The target is the ribonuclease P protein component from Ignavibacteria.

Target sequence: MLLKTDNKHKRKLKSKKAIEEIFNSGKVVYSPDKKYRAHYLLHSNTDEFGVKFSVAVSKKAGNAVWRNRVKRLIRETNRLCNKELNDCCLQNKVELKIVFATNKINEKNSRKISLTDTQPPIEEILKRIKSGITSS

Starting minibinder sequence: PSLFLFALEAVVGENPNDVAEGLGVSKERLDEIINAESISKEKIERIKKGLEKKGLLEKLENFQIDVLFDEEDEQ

Every complex described here is a model, and every binding outcome is a prediction drawn from it, not a measurement.

What happens when the binder takes two tryptophans, N35W and E72W? Predicted affinity falls. Asn35, in helix 3, hydrogen-bonds to the target's Asn103, whereas Trp35 lies against Tyr30, Lys34 and Lys104. Previously unengaged, loop position 72 now reaches a target patch including Ile19 and Ile22, but the binder's Ile34 and Asp70 lose packing. The added bulk may not repay these losses, and the start remains the working design.

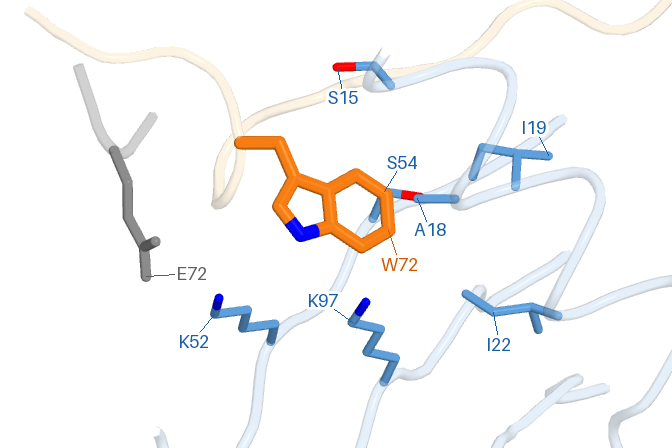
E72W near target Ile19, Ile22 and Lys52, with the old side chain gray, the new one orange and target residues blue. Throughout, dashed lines are the polar contacts of just the one model drawn; the text goes by what most predictions agree on, which may be fewer bonds.

How do L3I in helix 1 and D66F in the binder's strand fare? Predicted affinity falls sharply, and no reliable complex emerges. Leu3 normally rests on the target's Phe23, while Asp66 forms salt bridges with Arg67 and Lys71. Phenylalanine cannot pair with those charges, a plausible cause, though L3I may share the blame.

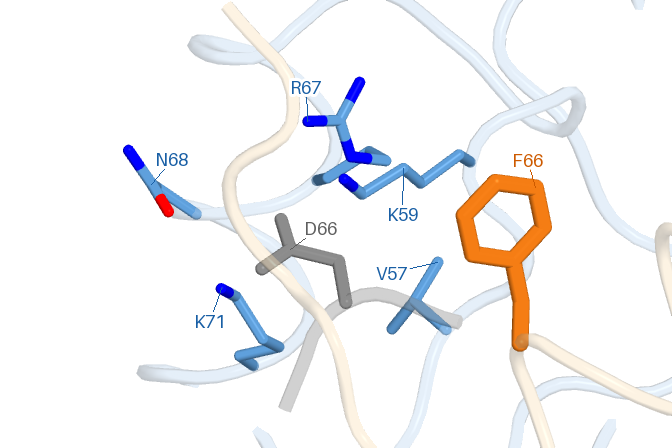
D66F overlaid on the earlier pose, beside target Arg67 and Lys71.

What if L3I comes with L5W instead? The result is a large fall in predicted affinity, with the binder's placement uncertain. Leu5 only grazes the target's Arg37, and tryptophan might crowd it. Both rounds containing L3I go badly, perhaps because branching near the backbone suits a helix poorly, but that replacement is never tested alone.

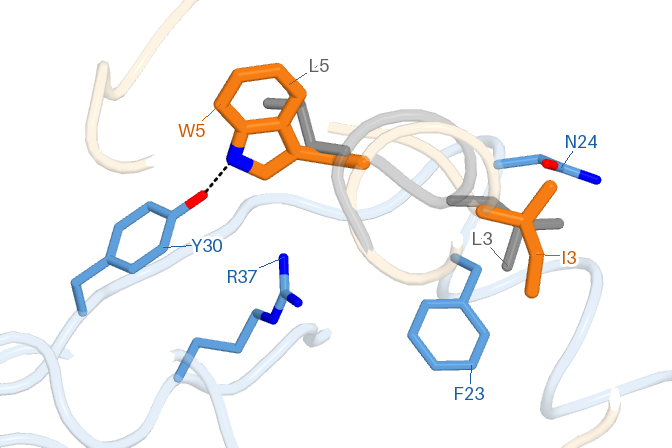
L3I and L5W with target Phe23 and Arg37.

Can one hydroxyl, added by A10S in helix 1, make a difference? Predicted affinity rises. Ala10 hardly reaches the target's Ser58, but Ser10 hydrogen-bonds to it, probably supplying a polar partner with little extra bulk. The binder's Pro1 also settles against Val28. A10S joins the working design.

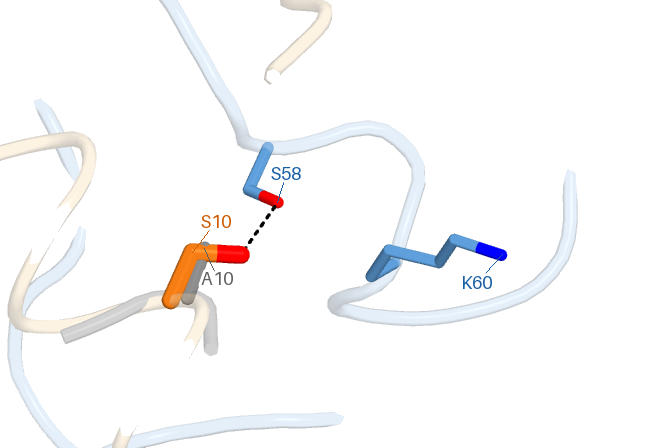
A10S beside target Ser58 and Lys60.

What of E71Q and E74D, in the binder's tail? Predicted affinity rises, and both are kept. Neither glutamate has a steady partner, Gln71 finds none, and Asp74 merely brushes the target's Arg75. The contacts do not explain this gain.

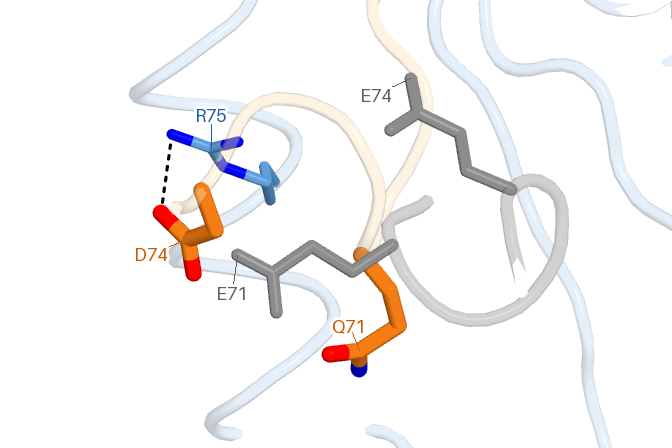
E74D and E71Q near target Arg75.

Where do G13Q in helix 1 and I65Y in the strand lead? They bring a rise in predicted affinity and are carried forward. Unlike glycine, Gln13 reaches the target, packing against Lys104 and hydrogen-bonding to Asn106. Ile65 lies against Ala56 and the target's N-terminal residues; Tyr65 keeps Ala56 and trades the others for Phe23. The binder's Ser2 also gains hydrogen bonds to Phe23 and His39. Aromatic packing and new polar bonds may both contribute.

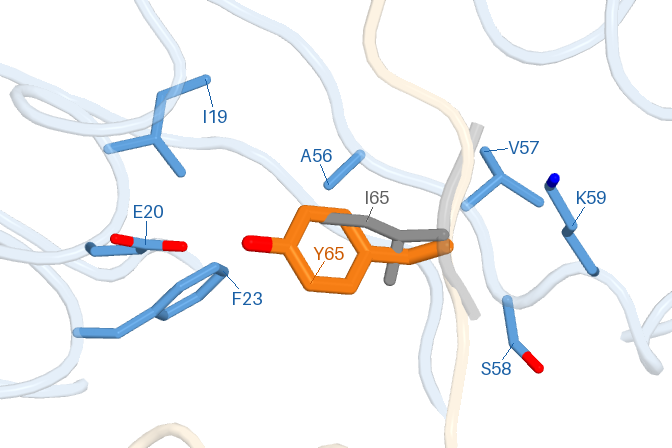
I65Y among target Ile19, Phe23 and Ala56.

How does the binder respond to L3Y alone? Predicted affinity holds about level. Tyr3 rests on the target's Phe23 just as leucine does, so the ring seems tolerated without adding much. The working design keeps Leu3.

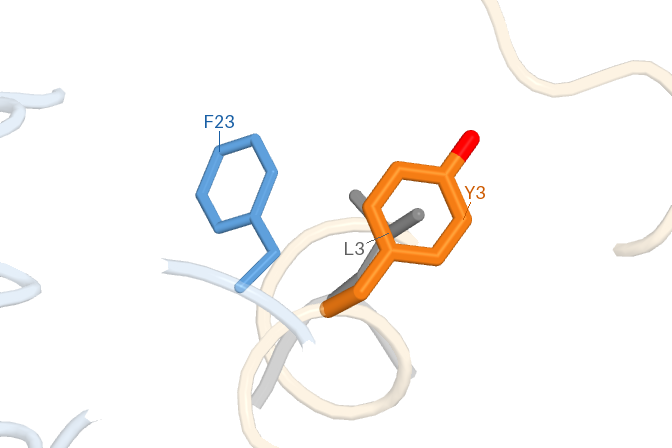
L3Y next to target Phe23.

What follows from F6Y, E9K and Q64F together? Predicted affinity falls steeply, and the model cannot settle on a binding arrangement. In helix 1, Phe6 sits among the target's Phe23, Ala56 and Ala101, largely nonpolar company for an added hydroxyl. Glu9 hydrogen-bonds to the backbone of Lys104, in a basic region that might repel lysine. Loop residue Gln64 pairs its backbone with Lys59. Any of the three replacements could be responsible.

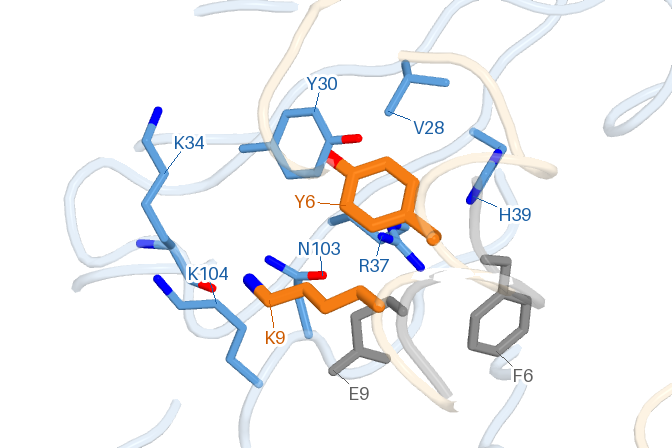
F6Y and E9K overlaid on the earlier pose, near target Arg37, Asn103 and Lys104.

And E9T, combined with E37W in a binder loop? Here predicted affinity falls. Thr9 touches the target's Arg37 but gives up the contacts with Asn103 and Lys104. Trp37 leaves Tyr30 for Val29 and replaces a salt bridge to Arg128 with simple packing. The binder's Ser2 also loses its bonds to Phe23 and His39, so the cost may be spread over several sites.

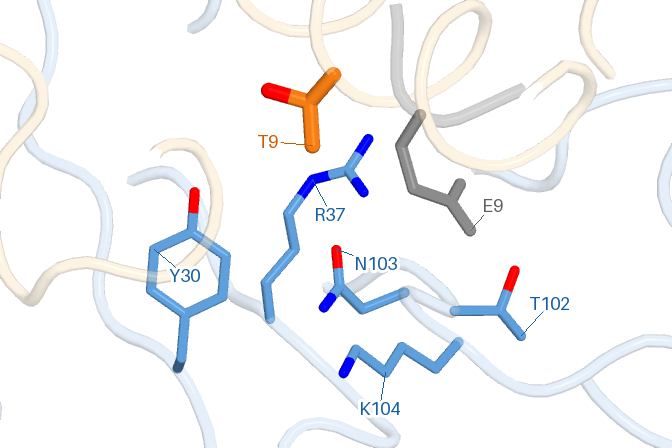
E9T with target Arg37, Asn103 and Lys104.

Now what about E9D and E37N at those same positions? Predicted affinity is essentially unchanged, and neither is adopted. Asp9 preserves glutamate's contacts, including the bond to the target's Lys104 backbone, suggesting that either acid serves. Asn37 only skims Val28 and Tyr30, so the Arg128 salt bridge appears dispensable, although a new one between the binder's Asp74 and the target's Arg75 may compensate.

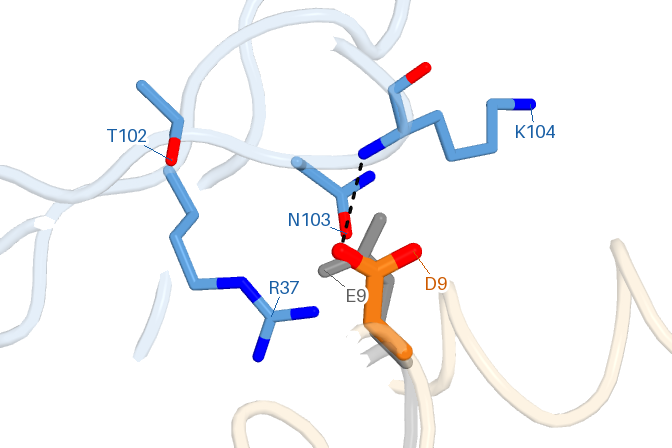
E9D beside target Asn103 and Lys104.

What does the pair S10Y and D70W do? Predicted affinity falls a long way, leaving no trustworthy pose. Tyrosine may be too large where Ser10 bonds to the target's Ser58. Just beyond the binder's strand, Asp70 pairs its backbone with Phe53 and its charge with Arg79, and tryptophan cannot make that salt bridge. The two effects cannot be separated.

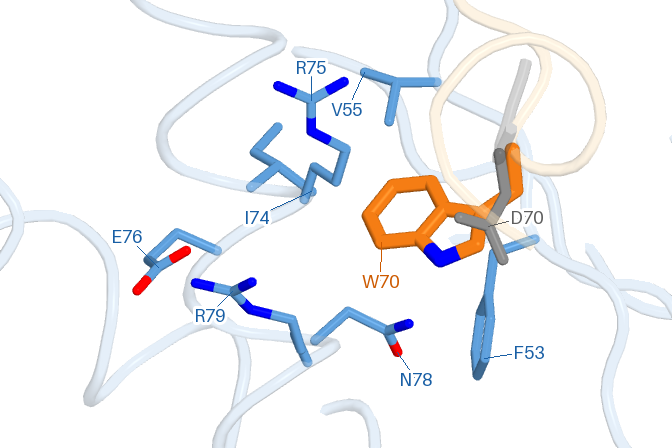
D70W near target Phe53, Arg75 and Arg79.

How does helix 1 take S2T, L3Y and Q13M at once? Predicted affinity rises, and all three enter the working design. Thr2 retains serine's hydrogen bonds to the target's Phe23 and His39 and adds packing against Lys27 and Val28, plausibly through its extra methyl. Tyr3 gains a backbone bond to Phe23. Met13 loses Asn106 but stays against Lys104. Since L3Y alone is neutral, the gain probably needs at least one of its companions.

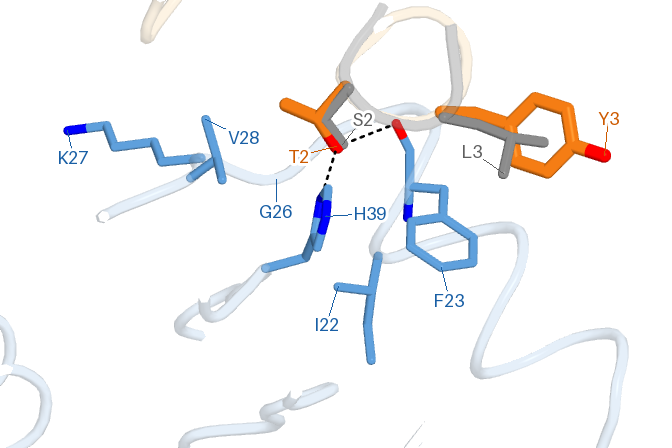
S2T and L3Y with target Phe23, Lys27, Val28 and His39.

What comes of F63Y and V67F, just before and within the binder's strand? A large fall in predicted affinity follows, with no dependable fit. Phe63 normally leans on the target's Ser58, and Val67 on Ile19. A ring at 67 could crowd the strand away from the target, though the added hydroxyl at 63 may also matter.

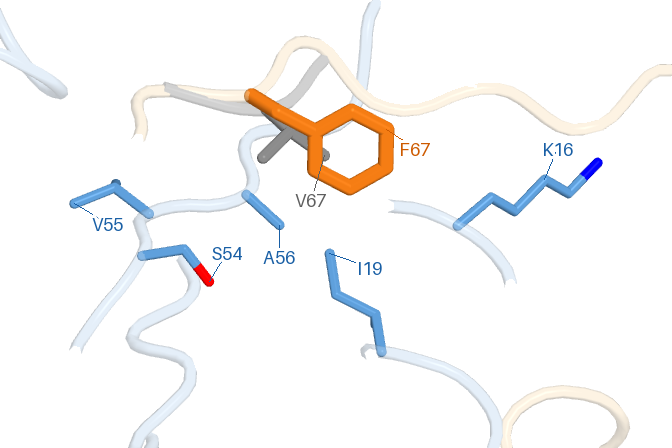
V67F beside target Ile19, Ser54 and Ala56.

Do E37D and F69W change the picture? Predicted affinity stays about where it is, so both are left out. Asp37 makes only glancing contact with the target's Tyr30, where glutamate packs. In the strand, Trp69 keeps phenylalanine's contacts with Ser15, Ile19 and Ser54 and adds a backbone bond to Arg75. This site seems to have room for either ring.

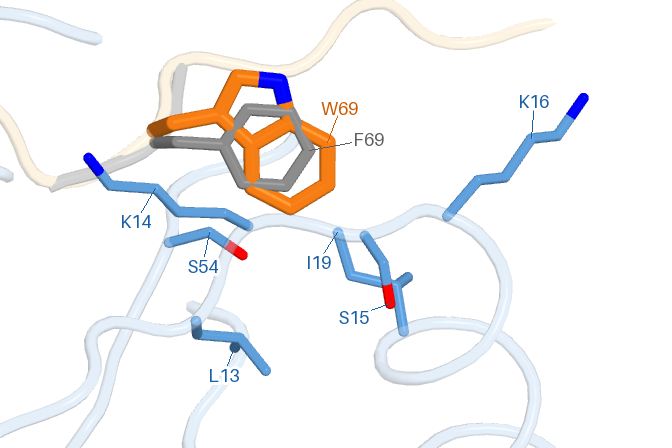
F69W with target Ser15, Ile19 and Ser54.

What is the effect of I34Y in helix 3 with Q64N in the loop before the strand? Predicted affinity falls heavily, and the binder's position becomes unclear. Ile34 packs against the target's Lys104 and bonds through its backbone to Tyr30, while Gln64 holds Lys59 by both backbone and packing. Tyrosine might crowd the first site, or asparagine alter the loop at the second; neither is isolated.

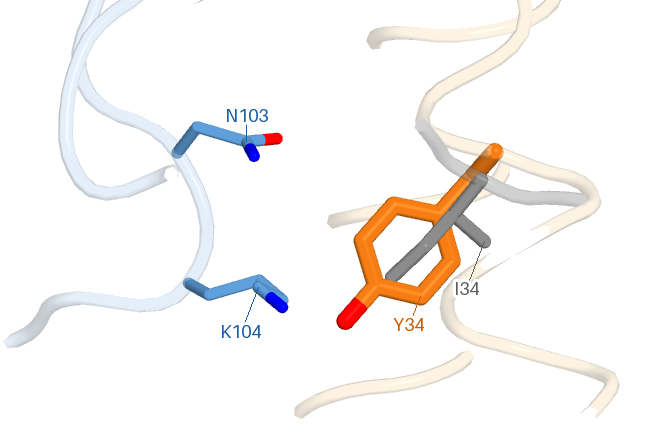
I34Y overlaid on the earlier pose, near target Asn103 and Lys104.

What about F63R on its own? Predicted affinity falls sharply, with no credible complex, and this time a single replacement is responsible. Phe63 packs against the target's Ser58, next to Lys59 and Lys60. Arginine removes the ring and brings positive charge toward those lysines. Since the round with tyrosine here also goes badly, a purely nonpolar ring may matter as well as charge.

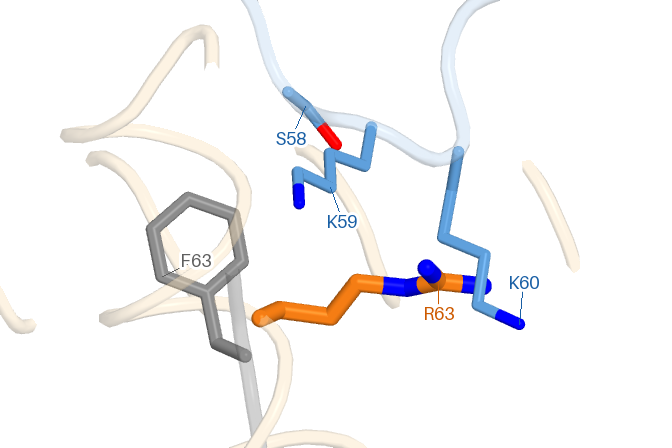
F63R overlaid on the earlier pose, beside target Ser58, Lys59 and Lys60.

The best design overall carries S2T, L3Y, A10S, Q13M (following G13Q), I65Y, E71Q and E74D. Its modelled interface is confident, and its predicted affinity is far above that of the start.

Final sequence: PTYFLFALESVVMENPNDVAEGLGVSKERLDEIINAESISKEKIERIKKGLEKKGLLEKLENFQYDVLFDQEDDQ

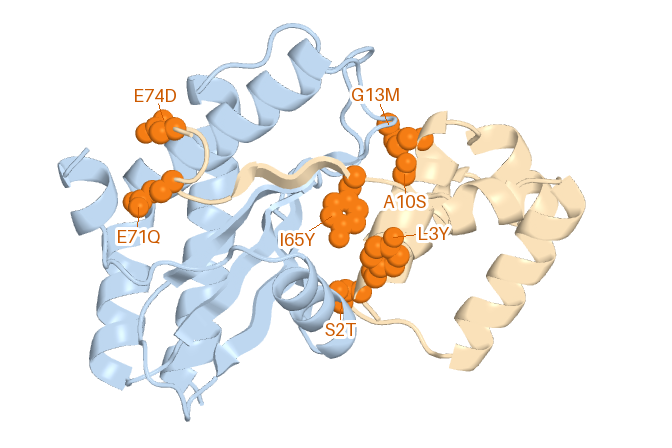
The whole final complex, with the target pale blue, the binder pale orange and side chains that differ from the start as orange spheres.

So what does this target want? The predictions favor a binder strand whose backbone, at positions 64, 66 and 68, pairs with the target's Lys59, Val57 and Val55. Around the target's Phe23 and Ile19 they favor hydrophobic packing: binder Phe6 and Tyr65, leucine or tyrosine at 3, compact Val67, and phenylalanine or tryptophan at 69. Small hydroxyl side chains suit binder positions 2 and 10, facing His39 and Ser58.

The target's basic surface is met by acids: binder Glu14 with Lys60, Asp31 with Lys104, Asp66 with Arg67 and Lys71, Asp70 with Arg79, and either acid at 9. Binder Phe63 is best retained, and arginine there is the clearest thing to avoid. With less certainty, because the replacements come in groups, the predictions also disfavor lysine at 9, isoleucine at 3, and bulky rings in place of the acids at 66 and 70 or the snug side chains at 10, 34 and 67.